Client: The target is hydroxymyristoyl-ACP dehydratase from Gammaproteobacteria: MPATHSPPRARHCAGAQVPAGHPCLAGHFPGNPVVPAVVLLERVLDALHAWRGPQWRLHRIVAAKFVSALRPDERFDIELTMDGTRLDFRCQSDGRLLAHGSWEVAQ

The starting nanobody, numbered sequentially along its chain, is: QVQLQESGGGLVQAGGSLRLSCAASGITLRFFNAAWYRQTPGKQRERIAIISSRGISLYVDSVKGRFTISRDDAKNTMYLQMNSLIPEDTAVYYCNLDVENEEADKDFWGRGTQVTVSS

Folding the sequences together gives this model.
Amino acid sequence: MPATHSPPRARHCAGAQVPAGHPCLAGHFPGNPVVPAVVLLERVLDALHAWRGPQWRLHRIVAAKFVSALRPDERFDIELTMDGTRLDFRCQSDGRLLAHGSWEVAQ
Amino acid sequence: QVQLQESGGGLVQAGGSLRLSCAASGITLRFFNAAWYRQTPGKQRERIAIISSRGISLYVDSVKGRFTISRDDAKNTMYLQMNSLIPEDTAVYYCNLDVENEEADKDFWGRGTQVTVSS
């Protein structure tokens, strides 16, 4: 029975944004303001906590690639896939890939 | 008045290690992203490591795997552990908050701490 059907990995999707008033942006940003990459990753952590609970911690960033910038107030989607202690993430805004990567997480 | 004070620099042989400290006063570091920068003469300051308020860190490629940024919010201090140092790491190292408002507190830089790596 199990050999003919592998269960899908656990998967979760959440919407997110970083508002223009966020402290990391500190008001005015000349030119073309962008959200710092570590703040985008905090939204990934928030999505994990909402999905699995706040006891889950980021142990190690295995990989993280930042493909395009996130703007203040721009809504985006976070897709999480979890297999044991491995968390994969993908962040997109209207089909535009922002970031993807893998974390090692722990309770 | 916000003050960030760097310490821990010095002269070290290639392959050696140093740990830099950044003590904050007049601000509660816990609420901010914080970063280490370095500057060589004649060049612009480069942000080499950043740590978010919740402990997520990122590095430029030239230091990834060798340097580790960390924070101790109870001591209002952040650190940069520098291992496997090479002569190219010679620079003045500064800490600061990683804010995107370039018009506020932009001239708020301390003296930095000199790191010199001899071959």
């Amino acid at each position: 029975m199990p050999a003919t059907h592998s269960p899908p990995r656990a998967r979760h999707c959440a919407g997110a944004q970083v508002p223009a008033g966020h402290p990391c942006l500190a008001g005015h940003f000349p030119g073309n303001p962008v959200v710092p990459a570590v703040v985008l990753l905090e939204r990934v952590l928030d999505a994990l906590h909402a999905w699995r609970g706040p006891q889950w911690r980021l142990h190690r960033i295995v990989a993280a690639k930042f493909v395009s910038a996130l703007r203040p107030d721009e809504r985006f989607d976070i897709e999480l896939t979890m297999d044991g202690t491995r968390l994969d993430f993908r962040c997109q805004s209207d089909g535009r890939l922002l970031a993807h990567g893998s974390w090692e997480v722990a309770q | 008045q916000v003050q960030l004070q760097e310490s821990g620099g010095g002269l070290v042989q290639a392959g050696g290690s140093l740990r830099l400290s950044c003590a904050a006063s007049g601000i509660t570091l816990r609420f901010f992203n914080a970063a280490w920068y370095r500057q060589t003469p004649g060049k612009q300051r480069e942000r080499i490591a950043i740590i978010s308020s919740r402990g997520i860190s990122l590095y430029v490629d030239s230091v990834k795997g060798r340097f580790t940024i960390s924070r101790d919010d109870a001591k209002n201090t952040m650190y940069l552990q520098m291992n496997s140092l090479i002569p190219e790491d010679t620079a003045v190292y500064y800490c600061n908050l990683d804010v995107e408002n370039e018009e506020a507190d932009k001239d708020f830089w301390g003296r930095g701490t000199q790191v010199t790596v001899s071959s």

Consultant: Every structure, gain, loss and unchanged result here is a computed estimate, not a measurement.

Client: What does E100R+D105V do in the binder's CDR3?

Consultant: It is computed to be favorable and becomes the baseline. The start has no reliable placement on the target. Now R100 lies against target F29, hydrogen-bonds to the backbone of target A20 and pairs backbones with target V34, while V105 rests on target L25 and H28. Shedding two acids may suit this largely nonpolar surface.

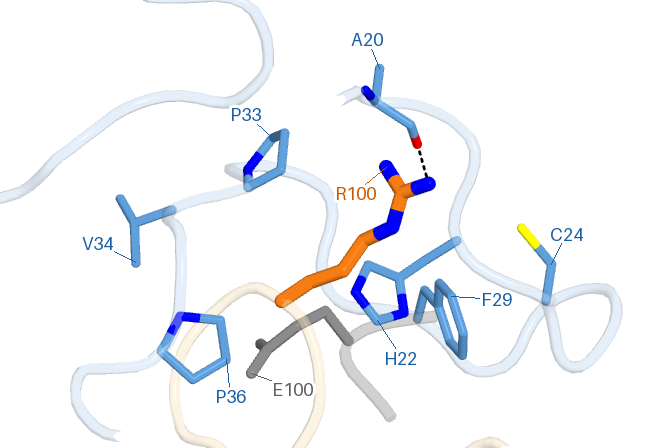
E100R, with the old side chain gray, the new one orange, and target residues including A20, F29 and V34 blue. In every panel, a dashed line is a polar contact in that particular model; some don't hold up in repeat predictions, and the text doesn't count them.

Client: What about F32V+S53G+I56L+R100T?

Consultant: It comes out far behind in the prediction, with no dependable pose. In the baseline, F32 covers target P23 and L25, and I56 sits against target V38, L41, E42 and L58. Disturbing these along with R100 may loosen all three binder loops.

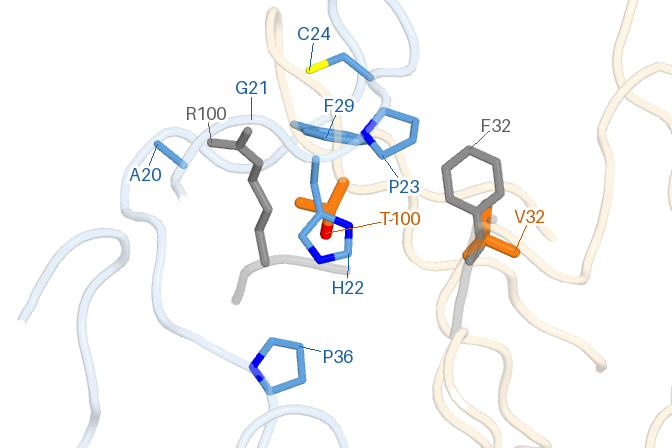
R100T and F32V overlaid on the baseline pose, near target A20, P23 and F29.

Client: And F32G+N33L+S53P+S57A?

Consultant: Computed binding goes up, making this the baseline. Where N33 only grazed the target, L33 nestles against target C24 and P36, and P53 also meets that cysteine. The binder shifts, and R100 gains a backbone hydrogen bond with target P23. These gains apparently outweigh losing the packing of binder F32, N101 and E102, and the latter's hydrogen bond.

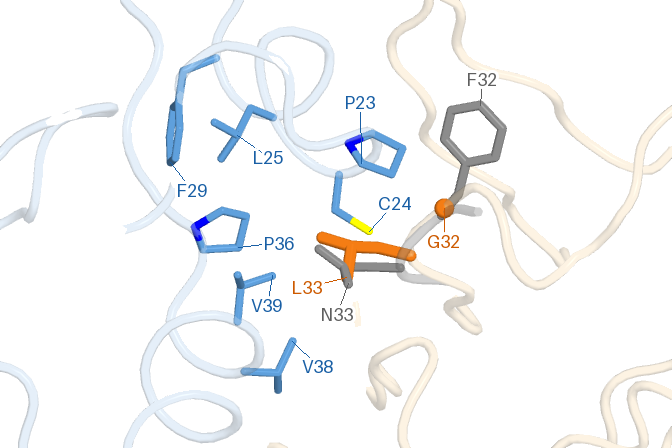
N33L and F32G beside target P23, C24, L25 and P36.

Client: How does E102R fare alone?

Consultant: It is predicted to be helpful and is carried forward. Neither side chain holds a lasting contact from this CDR3 position, so contacts do not explain the gain. A longer-range charge effect is possible.

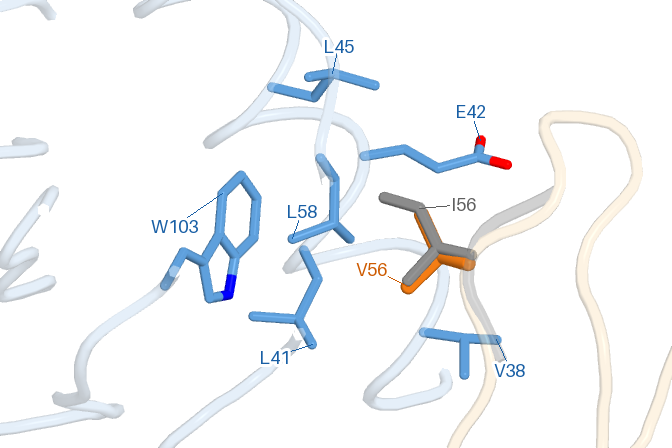
E102R, with the old binder overlaid on the new pose and no target residue near enough to draw.

Client: What happens with G32N+I56V+D98S+V99I?

Consultant: Computed binding drops sharply, and the pose becomes uncertain. Three of these positions only brush the target, but I56 in CDR2 fits against target V38, L41, E42, L45 and L58. Valine, one carbon smaller, may underfill that mostly hydrophobic patch, though its effect is not isolated.

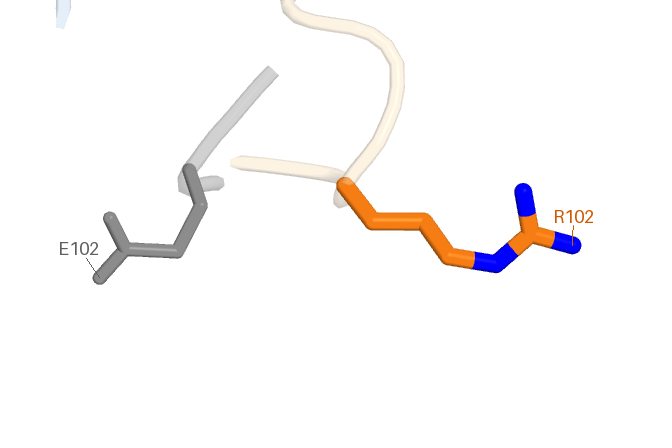
I56V is not shown here.

Client: And G32N+I50V+I56V+L58E?

Consultant: This variant is computed to be strongly unfavorable, with no settled pose. Binder I50 normally leans on target V38, and binder L58 on target A37, V38, L41 and F66. Trimming two isoleucines and placing a charge against that oily surface plausibly undermines CDR2.

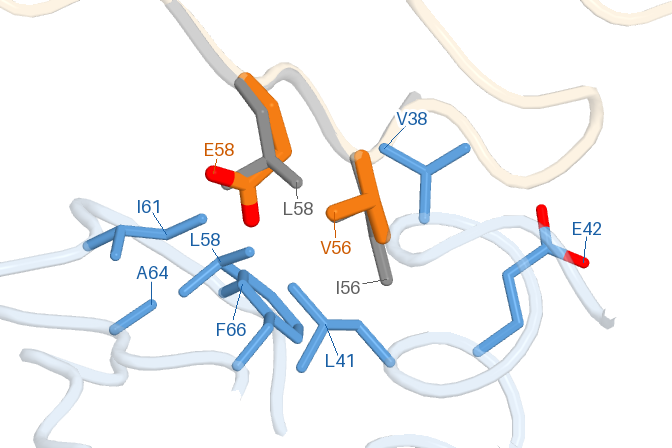
I56V and L58E overlaid on the baseline pose, near target V38, L41 and F66.

Client: What does P53K+K106Y give?

Consultant: It is predicted to be very harmful. P53 fits against target C24, whereas lysine merely skims target P23, C24 and E42. In CDR3, Y106 loses the faint contact K106 has with target H28. The lost proline packing seems the likelier cause.

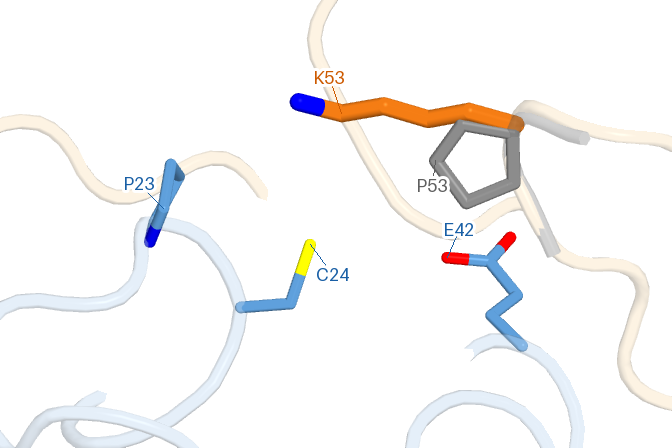
P53K beside target P23, C24 and E42.

Client: How about G32D+L33I+I50T+S52G?

Consultant: It is predicted to be harmless but no better, so the baseline stays. I33 keeps target C24 and P36 and adds target V38, which T50 and G52 now hardly reach. The pose shifts, and the hydrogen bonds from S52 to target E42 and R100 to target P23 disappear, suggesting neither is indispensable.

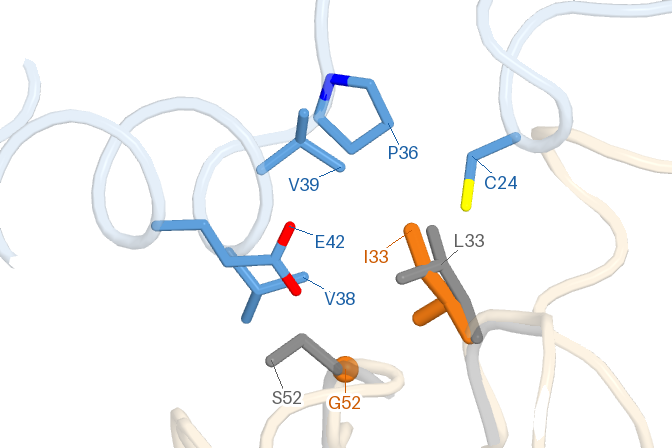
L33I and S52G with target C24, P36, V38 and E42.

Client: And F31N+R54K+I56M+R100E?

Consultant: The prediction puts it far behind, without a trustworthy pose. Baseline R54 forms a salt bridge with target D46 and a backbone hydrogen bond to target E42. Lysine keeps the charge but changes the geometry, and flexible methionine may fit worse than branched I56. The charge reversal at binder position 100 could also contribute.

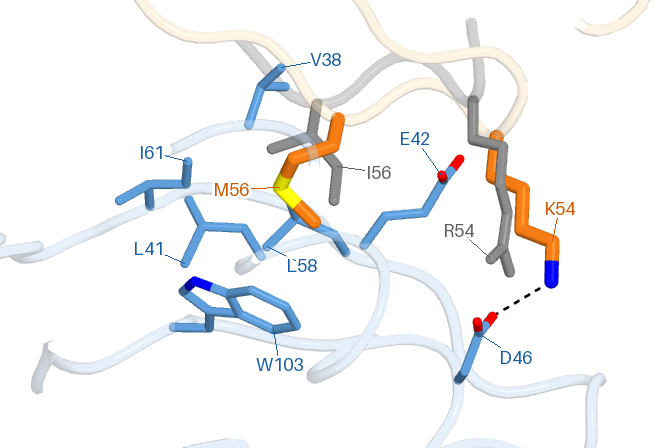
I56M and R54K near target V38, L41, E42 and D46.

Client: What about R54Y+L58A?

Consultant: Computed binding falls steeply, and no clear pose emerges. Tyrosine cannot make the salt bridge to target D46, and alanine probably leaves target L41 and F66 uncovered. Either loss could be responsible.

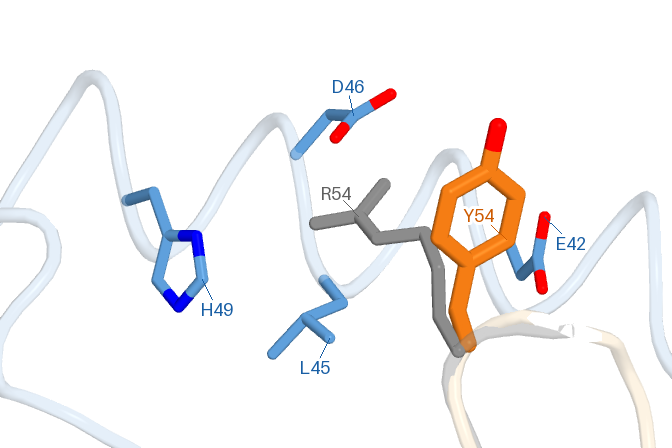
R54Y overlaid on the baseline pose, near target E42, D46 and H49.

Client: How does L33V+S52K do?

Consultant: It is computed to be highly unfavorable, with no reliable placement. Lysine might seem a good partner for target E42, but S52 sits snugly against that residue and target V38, probably leaving little room. Valine may also shorten CDR1's reach toward target C24 and P36.

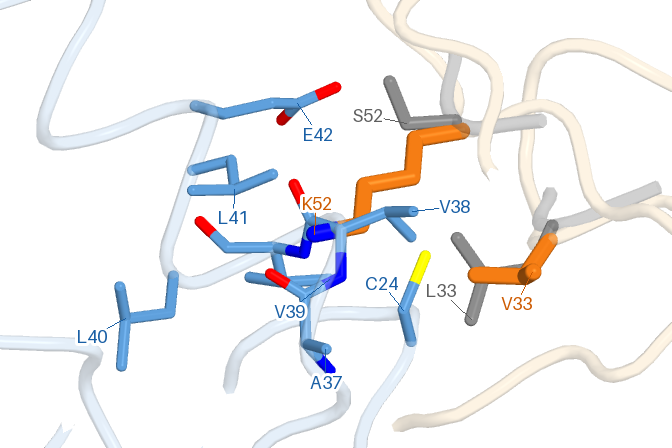
L33V and S52K overlaid on the baseline pose, near target C24, V38 and E42.

Client: And D98E+R100E+E103D+K106Q, all in CDR3?

Consultant: It comes out well behind in the prediction. E98 loses the hydrogen bond D98 makes to target H28, although E100 keeps the backbone bond with target P23. In CDR2, I50 no longer rests on target V38, nor I56 on target L58. A more negative CDR3 may therefore unsettle the wider interface.

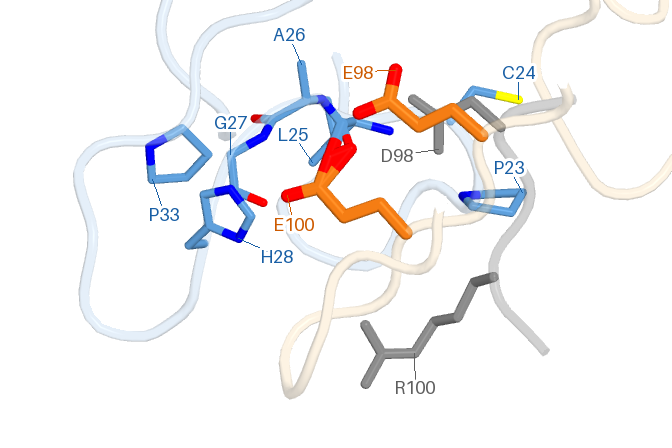
R100E and D98E with target P23, L25, A26 and H28.

Client: What does R54T+L58F do?

Consultant: It is predicted to be severely harmful, leaving the pose unresolved. Threonine gives up the salt bridge to target D46, and phenylalanine may be too bulky beside target A37, L41 and F66. With both changed, size at binder position 58 remains only a possible explanation.

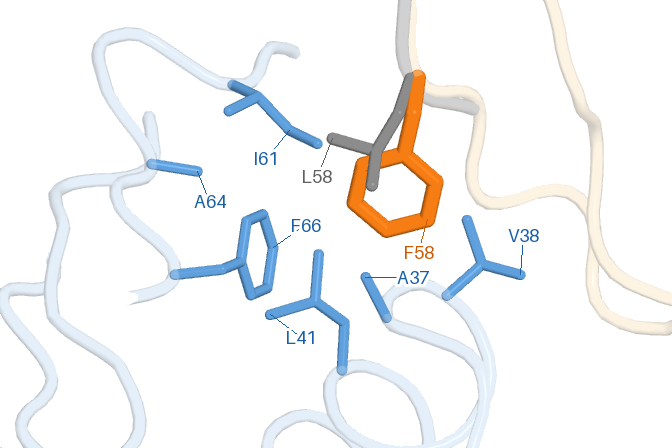
L58F overlaid on the baseline pose, near target A37, L41 and F66.

Client: How about F31R+A34M in CDR1?

Consultant: This pair comes out ahead in the prediction and joins the baseline. R31 only brushes target P23 and C24, as F31 does, and binder position 34 has no stable contact either way. The contacts leave this gain unexplained.

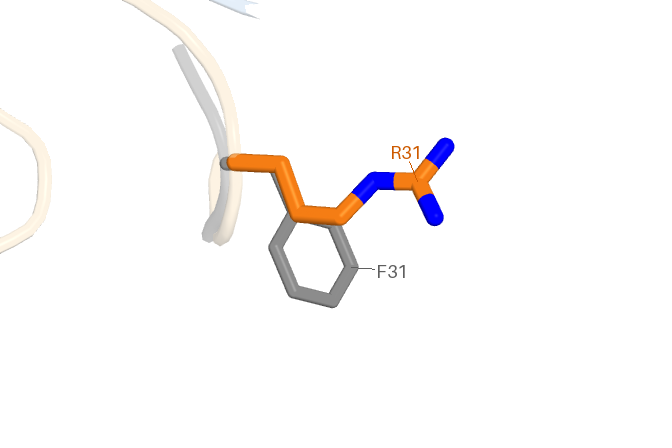
F31R, with no target residue close enough to draw.

Client: And S52R+R54N+I56S+E103Q?

Consultant: Computed binding goes far down, and the binder has no convincing pose. R52 may crowd target V38 and E42, N54 lacks the charge to pair with target D46, and S56 offers little to the hydrophobic patch. Binder E103 has no lasting contact to lose.

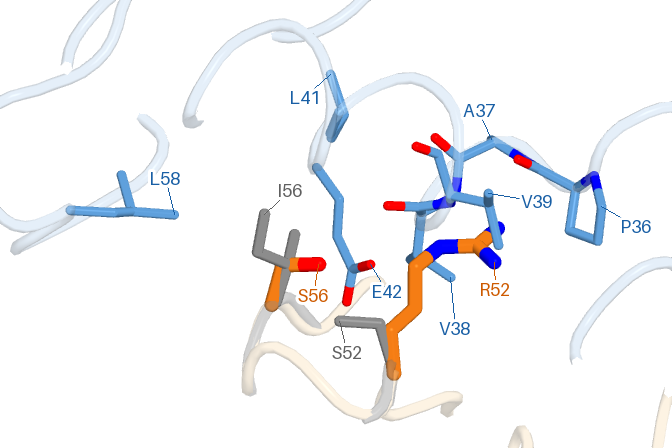
I56S and S52R overlaid on the baseline pose, near target V38, L41 and E42.

Client: What happens with P53S+A57F?

Consultant: It is computed to be very unfavorable. F57 gains packing against target L58 and I61, L33 against target V38, and I56 against target W103. However, S53 leaves target C24, and R100 loses its backbone bond with target P23. Added contacts need not mean improvement, and as with P53K, losing proline is a plausible cause.

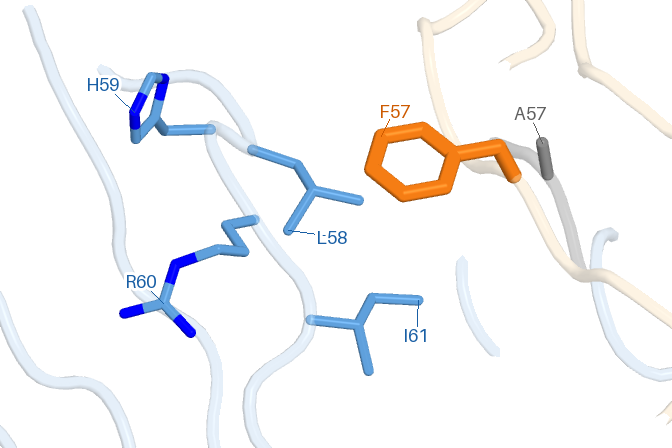
A57F beside target L58, H59, R60 and I61.

Client: Which design is best overall?

Consultant: The one carrying F31R+F32G+N33L+A34M+S53P+S57A+E100R+E102R+D105V, which has a confidently modelled interface and is far ahead of the start in the prediction: QVQLQESGGGLVQAGGSLRLSCAASGITLRRGLMAWYRQTPGKQRERIAIISPRGIALYVDSVKGRFTISRDDAKNTMYLQMNSLIPEDTAVYYCNLDVRNREAVKDFWGRGTQVTVSS

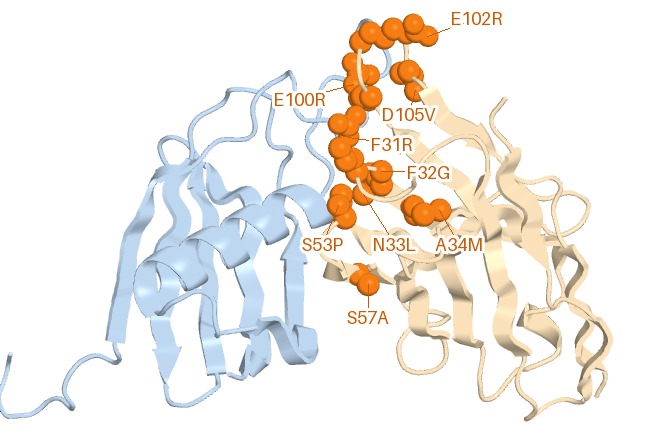
The final complex, with the target pale blue, the binder pale orange and side chains that differ from the start as orange spheres.

Client: What does this target want from a binder?

Consultant: The predictions favor a hydrophobic CDR2 face, with binder I50, I56 and L58 covering the patch around target V38 and L41. Beside it they favor a small residue at binder position 52 and arginine at 54, facing target E42 and D46. Leucine, or perhaps isoleucine, at binder position 33 and proline at 53 suit target C24. In CDR3, R100 and V105 meet the target loop at P23 and G27.

They disfavor variants that shrink, reshape or add polarity to binder I56 and L58, put a long side chain at 52, replace P53 or R54, or make CDR3 more acidic. Most substitutions come in groups, so these preferences for individual positions remain inferences.